# Binder edits against a Pseudonocardia 4'-phosphopantetheinyl transferase

The target is 4'-phosphopantetheinyl transferase from Pseudonocardia.

Target sequence: MRDAVPGTGPTTGECTVWWAGPVDPALRRDLVALLDEHERTRLRAFRRPDDAGRYLAAHALTRIVLGERTATHPAGVRFDRTCRCGAPHGKPRLAPVGDGGPEFSFTHSGDLVGLAVADVPVGLDVEHHRALSDVAGMAEHVSSPAEKARPAPATTGEFLRVWTRKEALLKATGDGLSRPMDSITLSPPGHPPAVLEWTGEGAPVEPFWLVDLAPRLHHPAAVAGAGAAAPRIVEHDGDAVLHARAARA

Starting minibinder: SEKREKLKRIIEDLLKLYLEEKEPSDLAEKVLKSLESGTEKIFEELEKVSELEDVKRFKNQAKRAFKKIMG

Folding the sequences together gives this model.
Amino acid sequence: MRDAVPGTGPTTGECTVWWAGPVDPALRRDLVALLDEHERTRLRAFRRPDDAGRYLAAHALTRIVLGERTATHPAGVRFDRTCRCGAPHGKPRLAPVGDGGPEFSFTHSGDLVGLAVADVPVGLDVEHHRALSDVAGMAEHVSSPAEKARPAPATTGEFLRVWTRKEALLKATGDGLSRPMDSITLSPPGHPPAVLEWTGEGAPVEPFWLVDLAPRLHHPAAVAGAGAAAPRIVEHDGDAVLHARAARA
Amino acid sequence: SEKREKLKRIIEDLLKLYLEEKEPSDLAEKVLKSLESGTEKIFEELEKVSELEDVKRFKNQAKRAFKKIMG
């Protein structure tokens, strides 16, 4: 690619997504050095190298991209991980909260790490295709009453499409921890993805947009955000971002 | 029972989606062992580490599945 660090320049009104592969912490100590103590503690707790590699790639990518967007060194990017209850288990947000900084969401599954950045609350989810014990039961678990009146997802891939859409929406609201997936009614298969209805106590009052992504074969993904209509979604090579950091170090 | 077996399969799939690959500890293995002993024990294990986002996501979904299937 001609650009070494695609998508890290100033942008407005877009939702920008990066996809990268895992990195080896033993070979990329320069990326480990970007992490804060919370992240290093989590990184050291992984028993499988592949899981650690996804974690490092996701967090380093996020720090590099957000650092560029905020004119801050990646290691100096600060996160607020508190939920409304004050405990350190909420969706990470840039600190200080409410300072008008970019919104973001990251995810990792299988061979992929993803990051979405936008000017609005945003959620990103990817799930690599793999065998599930009870696709029909899972589909029933996540489906709204209106969705149950339609044919259920017949395959794992169809189910994961629904799953990633609903996870992205929950992440975008910051309420993925507490809101039920069966409170969300999605558009039918074969229609542009959309939220038709979101019910229940605490359902968001503002509209949310939803877009399917296909970053890699057998890796269904979706991105969602606040607003009546999806902005332009621009996808970039996150491996290029991670490699450009190594060249600069 | 059929209800307990259905719940077990749903919990297994929730573990795959939220904790396997994504959670650094052996929590998924501990939860699976707790399922063999009884579903109530999985919530005791989850309370010990409930400050983690993926664990909280899993816990909320598992509790909802329990309520819908067993309640």

All structures and binding outcomes here are computed, not measured.

## K6R

Binder K6, in helix 1, forms a salt bridge with target E140. The mutant ranks level with the starting design, which remains the current lead. Arginine keeps the bridge, so either positive side chain seems to serve.

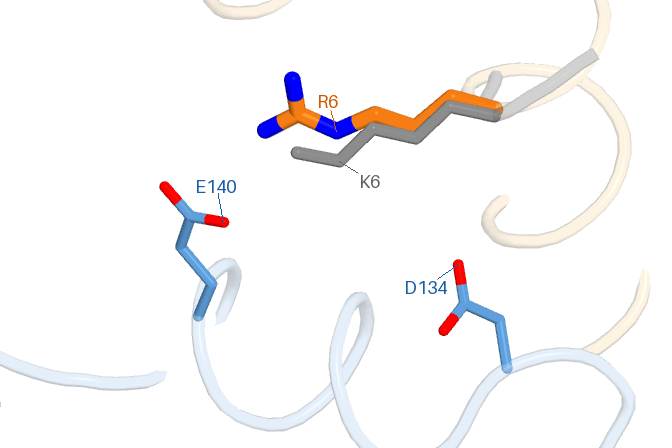
K6R near target D134 and E140, with the old side chain gray, the new one orange and target residues blue. These views use one predicted model apiece and draw its polar contacts as dashes; only those that persist from model to model count as bonds in the text.

## R9V

In helix 1, R9 packs against target S133 and D134 and pairs with the D134 carboxylate. Valine is predicted to be tolerated but is not adopted. It keeps the packing without the salt bridge, suggesting that the charge is dispensable.

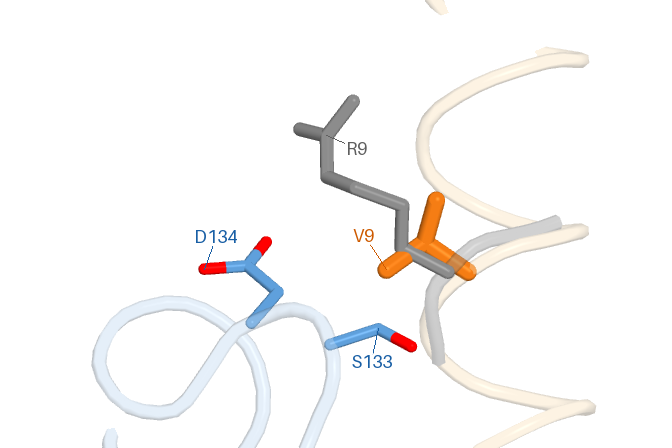
R9V beside target S133 and D134.

## L52E

Binder L52, in helix 4, rests against target R42. Predicted affinity rises with glutamate, and this mutant becomes the current lead. E52 retains the packing while adding a salt bridge to R42 and a hydrogen bond to target H38. An acid plausibly suits this polar, basic patch better than leucine.

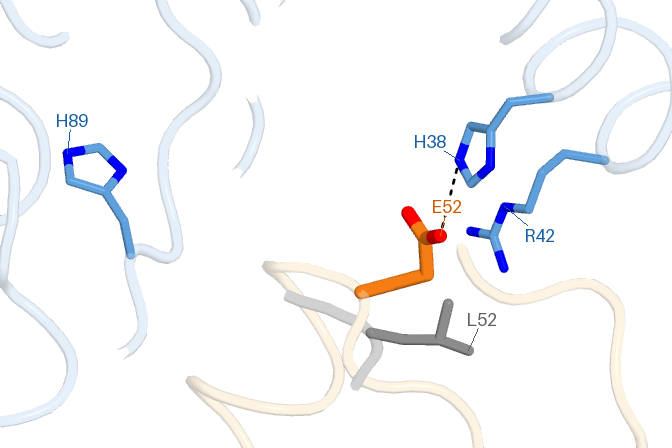
L52E with target H38, R42 and H89.

## D13Y

D13, in helix 1, packs against target L132, S133 and M138, and hydrogen-bonds to S133 and the backbone of S133 and D134. The edit is predicted to be severely damaging and is discarded. No reliable bound arrangement emerges, so new contacts cannot be assigned. Probably the bulky ring neither fits against this loop nor replaces the carboxylate's hydrogen bonds.

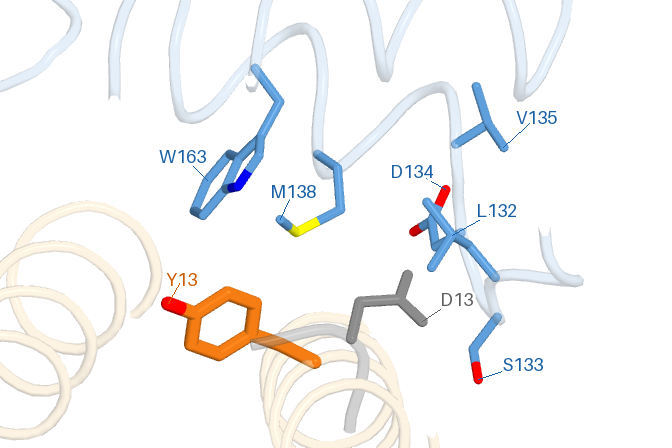
D13Y, laid onto the earlier design's pose, among target L132, S133, D134 and M138.

## Q61N

Q61, in helix 4, hydrogen-bonds to target H141. Predicted affinity holds steady, and the current lead stays. Asparagine makes the same bond, so a shorter amide apparently reaches far enough.

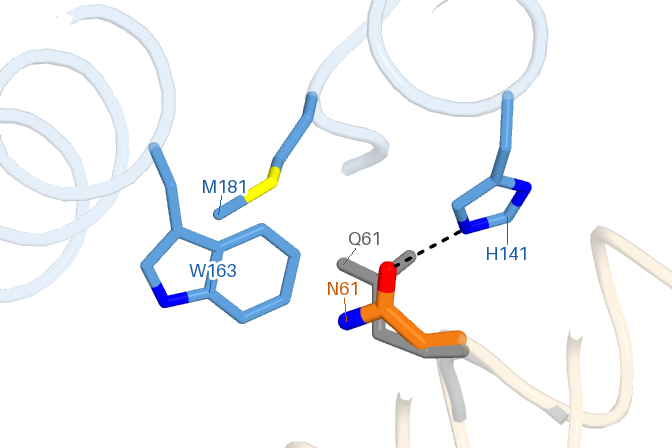
Q61N near target H141, W163 and M181.

## E53A

Helix 4 residue E53 lies against target G90 and K91. The mutant ranks alongside the current lead without replacing it. Alanine only grazes target H89, G90 and K91, implying that the glutamate's packing contributes little.

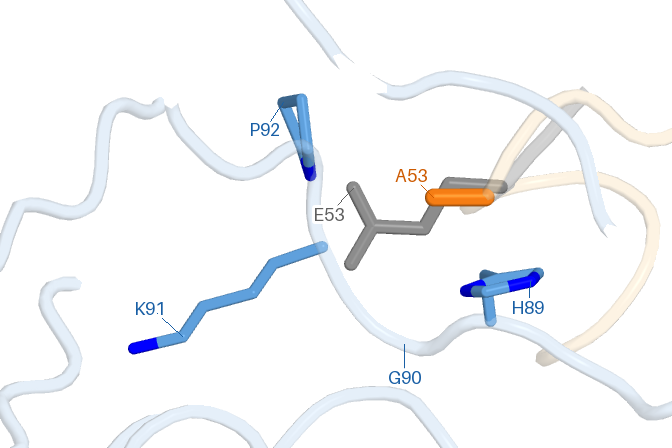
E53A beside target H89, G90, K91 and P92.

## L17I

In helix 1, L17 contacts target E127 and W163. Isoleucine is predicted to be tolerated, and the current lead is unchanged. It loses E127 but stays against W163, which may be the more useful hydrophobic contact.

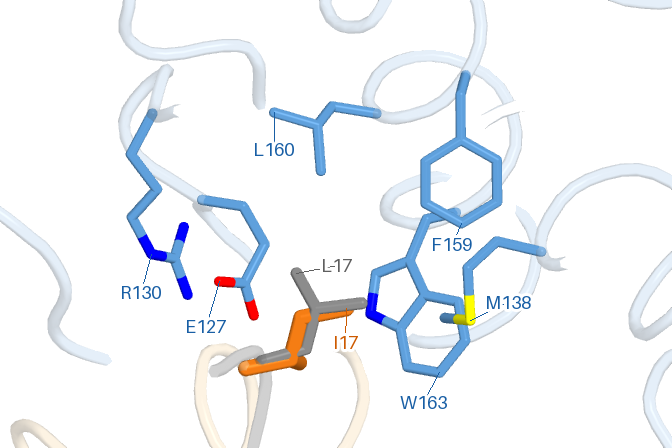
L17I with target E127, M138 and W163.

## R64Y

R64, in helix 4, packs against target P180. The edit makes no clear difference in silico and is set aside. Tyrosine contacts target H141, P180 and D182 and hydrogen-bonds to D182, while helix 1 both gains and loses contacts. These changes may offset one another.

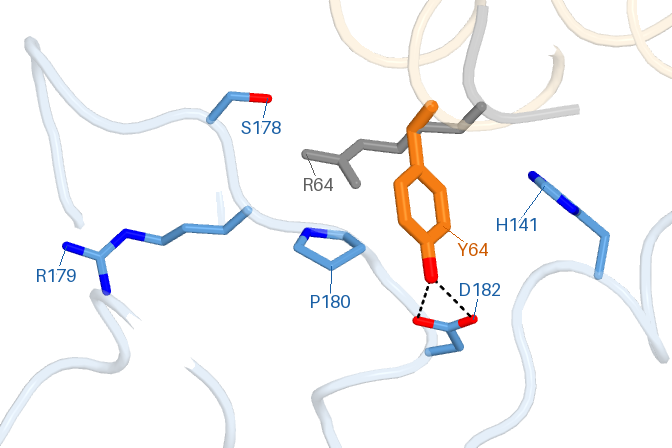
R64Y near target H141, P180 and D182.

## P24W

Binder P24, in helix 2, sits against target R42, A45 and F46. The mutant outperforms the current lead in silico and takes its place, carrying L52E along.

W24 leaves that patch and merely brushes target S133. Binder K16 gains a hydrogen bond to S133, the backbone of binder L19 bonds to target R48, and binder E20 packs against target R54. Meanwhile, binder E21 loses its bond to target G110, and binder K22 leaves target H108 and E127. The benefit probably comes from this rearrangement, perhaps permitted by removing a rigid proline, since tryptophan itself touches so little.

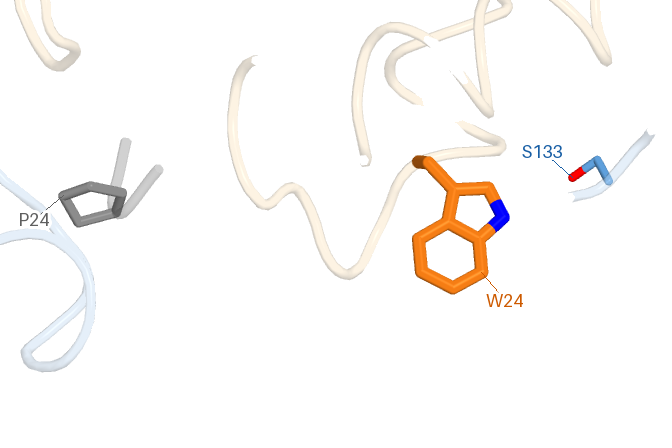
P24W near target S133, with the old binder laid onto the new pose.

## E53M

In the current lead, E53 packs against target K91. Predicted affinity is essentially unchanged with methionine, so glutamate stays. M53 contacts target G90 and L177 instead. Together with alanine, this suggests a permissive position.

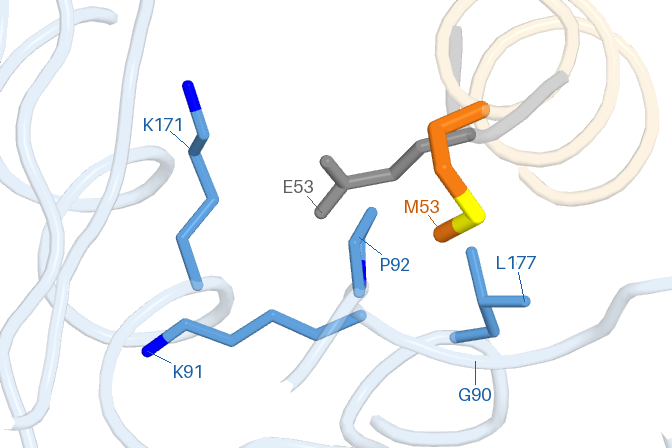
E53M among target G90, K91 and L177.

## K68E

K68, in helix 4, hydrogen-bonds to the side chain and backbone of target H141 and forms a salt bridge with target D182. The charge reversal is predicted to be tolerated, though it is not kept. E68 still bonds to H141 but puts a negative charge beside D182. The contacts do not explain why this carries no evident cost.

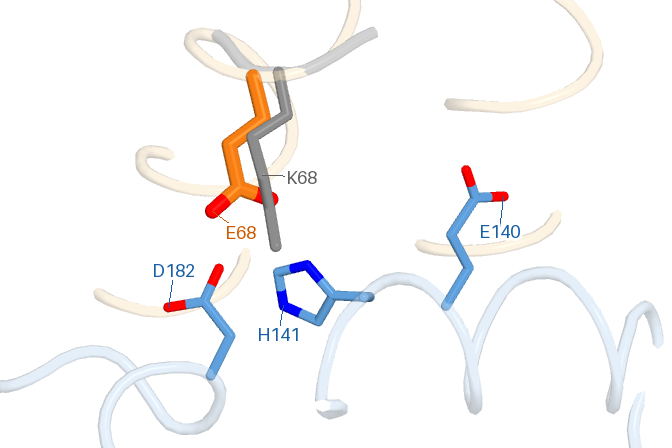
K68E with target E140, H141 and D182.

## N60H

Binder N60, in helix 4, hydrogen-bonds to the backbone of target L177. The mutant ranks about even, leaving the current lead in place. Histidine preserves the bond and packs against target L177 and S178, while binder R64 loses its bond to the S178 backbone, possibly an even trade.

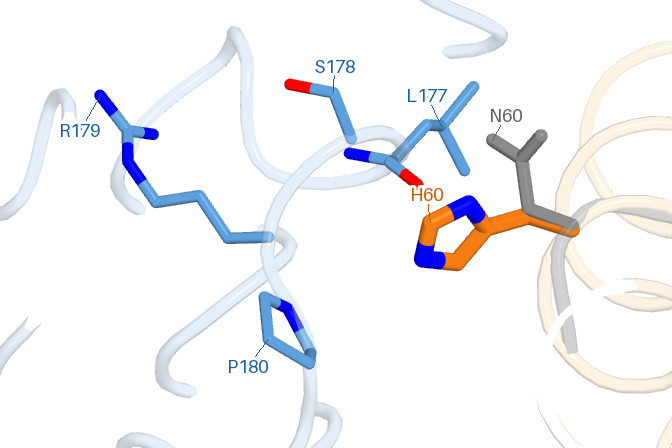
N60H along target L177, S178, R179 and P180.

## E52P

Binder E52 hydrogen-bonds to target H38 and makes both packing contact and a salt bridge with target R42. Proline performs comparably in silico and is not adopted. It gives up the polar bonds but packs against R42 and target H89, while binder E47 gains a hydrogen bond to H89. These contacts may compensate, and proline is often accommodated near the start of a helix, as here.

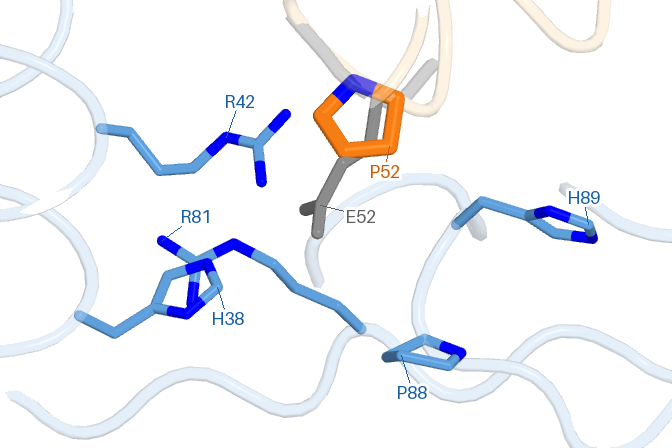
E52P near target H38, R42 and H89.

## R9H

Binder R9 still packs against target S133 and D134, with its salt bridge to the latter. Predicted binding stays much the same, as does the current lead. Histidine touches only S133, again suggesting that the bridge is optional.

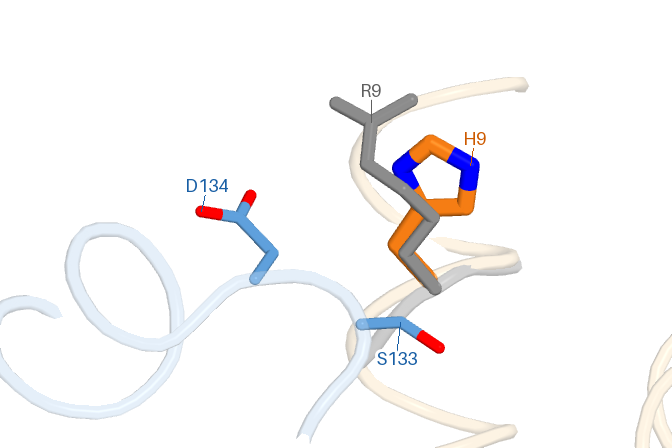
R9H beside target S133 and D134.

## E52H

This edit replaces the binder glutamate that engages target H38 and R42. It is predicted to weaken binding and is dropped. Histidine makes only glancing contact with target R42 and H89. The binder's loop after helix 1 also shifts: E21 and K22 gain contacts, but L19 and E20 lose their backbone bonds to target R48. Leucine, glutamate and proline all pack against R42, so losing that fit may matter more than losing the charge.

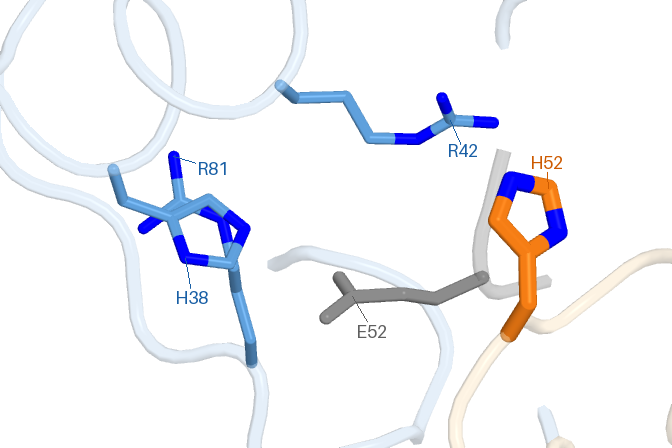
E52H with target H38, R42 and R81.

## K48Q

Binder K48, in helix 3, scarcely reaches target R42 and A45. Glutamine is predicted to be tolerated, and the current lead stands. Q48 is similarly peripheral, which probably explains the indifference.

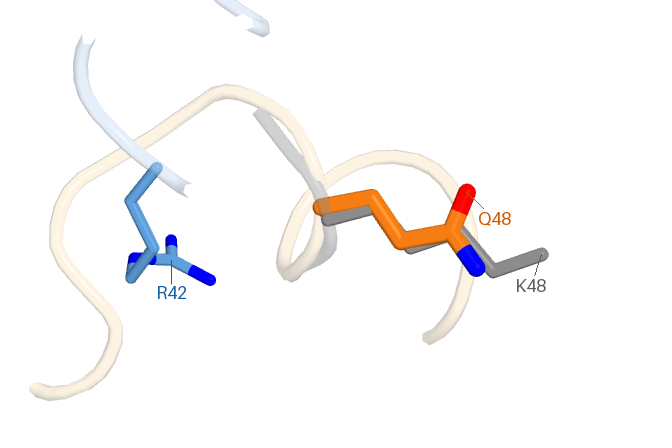
K48Q near target R42.

## K16R

In helix 1, K16 hydrogen-bonds through its backbone to target R130, and also bonds to target S133 and the A131 backbone. The mutant ranks with the current lead and is not carried forward. Arginine keeps the R130 and S133 bonds, which appear sufficient without A131.

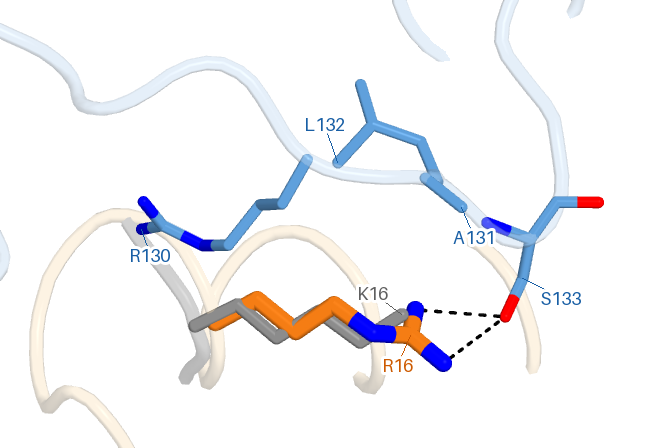
K16R along target R130, A131, L132 and S133.

## R9Y

Tyrosine replaces binder R9, which packs against target S133 and D134 and is salt-bridged to D134. Predicted affinity shows no clear change, so arginine remains. Y9 keeps only the S133 packing. Every residue tried here shares that contact, and size and charge seem to matter little.

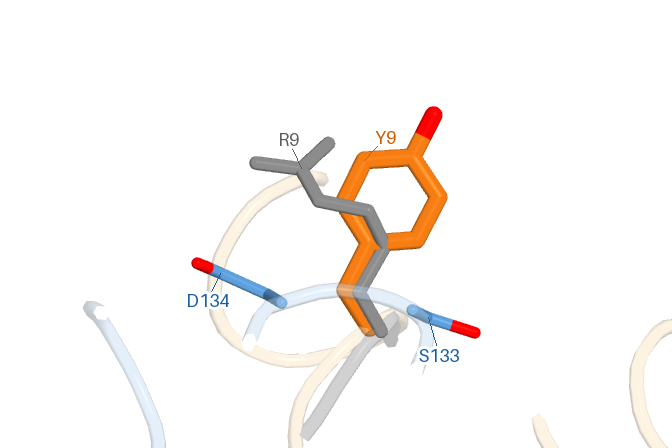
R9Y beside target S133 and D134.

## The final design

The best design combines L52E and P24W. It ranks higher than the start, and its interface is predicted with confidence.

Final sequence: SEKREKLKRIIEDLLKLYLEEKEWSDLAEKVLKSLESGTEKIFEELEKVSEEEDVKRFKNQAKRAFKKIMG

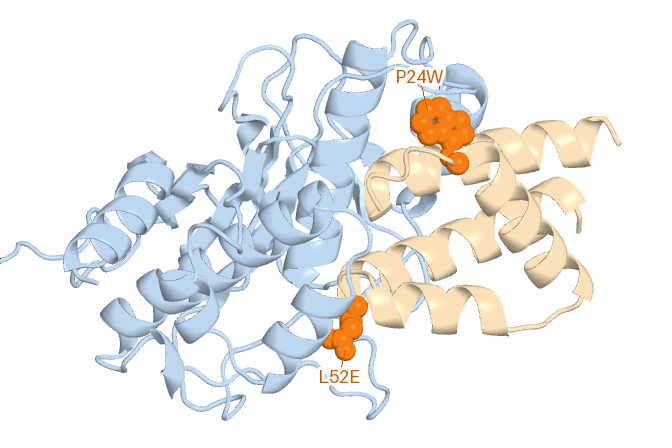
The final complex, with the target pale blue, the binder pale orange and side chains that differ from the start as orange spheres.

## What the predictions favor

In helix 1, the predictions favor keeping binder D13, a small acid that hydrogen-bonds to the target's S133–D134 loop. Binder I10, L14, L17 and Y18 provide hydrophobic packing around target M138 and W163, though only position 17 was varied, accepting isoleucine.

In helix 4, position 52 favors a side chain that fits against target R42: glutamate with its polar bonds, or proline with compact packing. Binder R57, never edited, pairs with target E167. Polar side chains at 60 and 61 maintain hydrogen bonds to the target's L177 backbone and H141.

At position 24, tryptophan is preferred to proline, apparently through an indirect effect on the preceding loop. Positions 9 and 53 accept varied chemistry, and the single alternatives tried at 6, 16, 48, 64 and 68 are predicted to be neutral, so extra contacts alone do not ensure a higher rank. The edits to avoid are histidine at 52 and, above all, a bulky aromatic such as tyrosine at 13.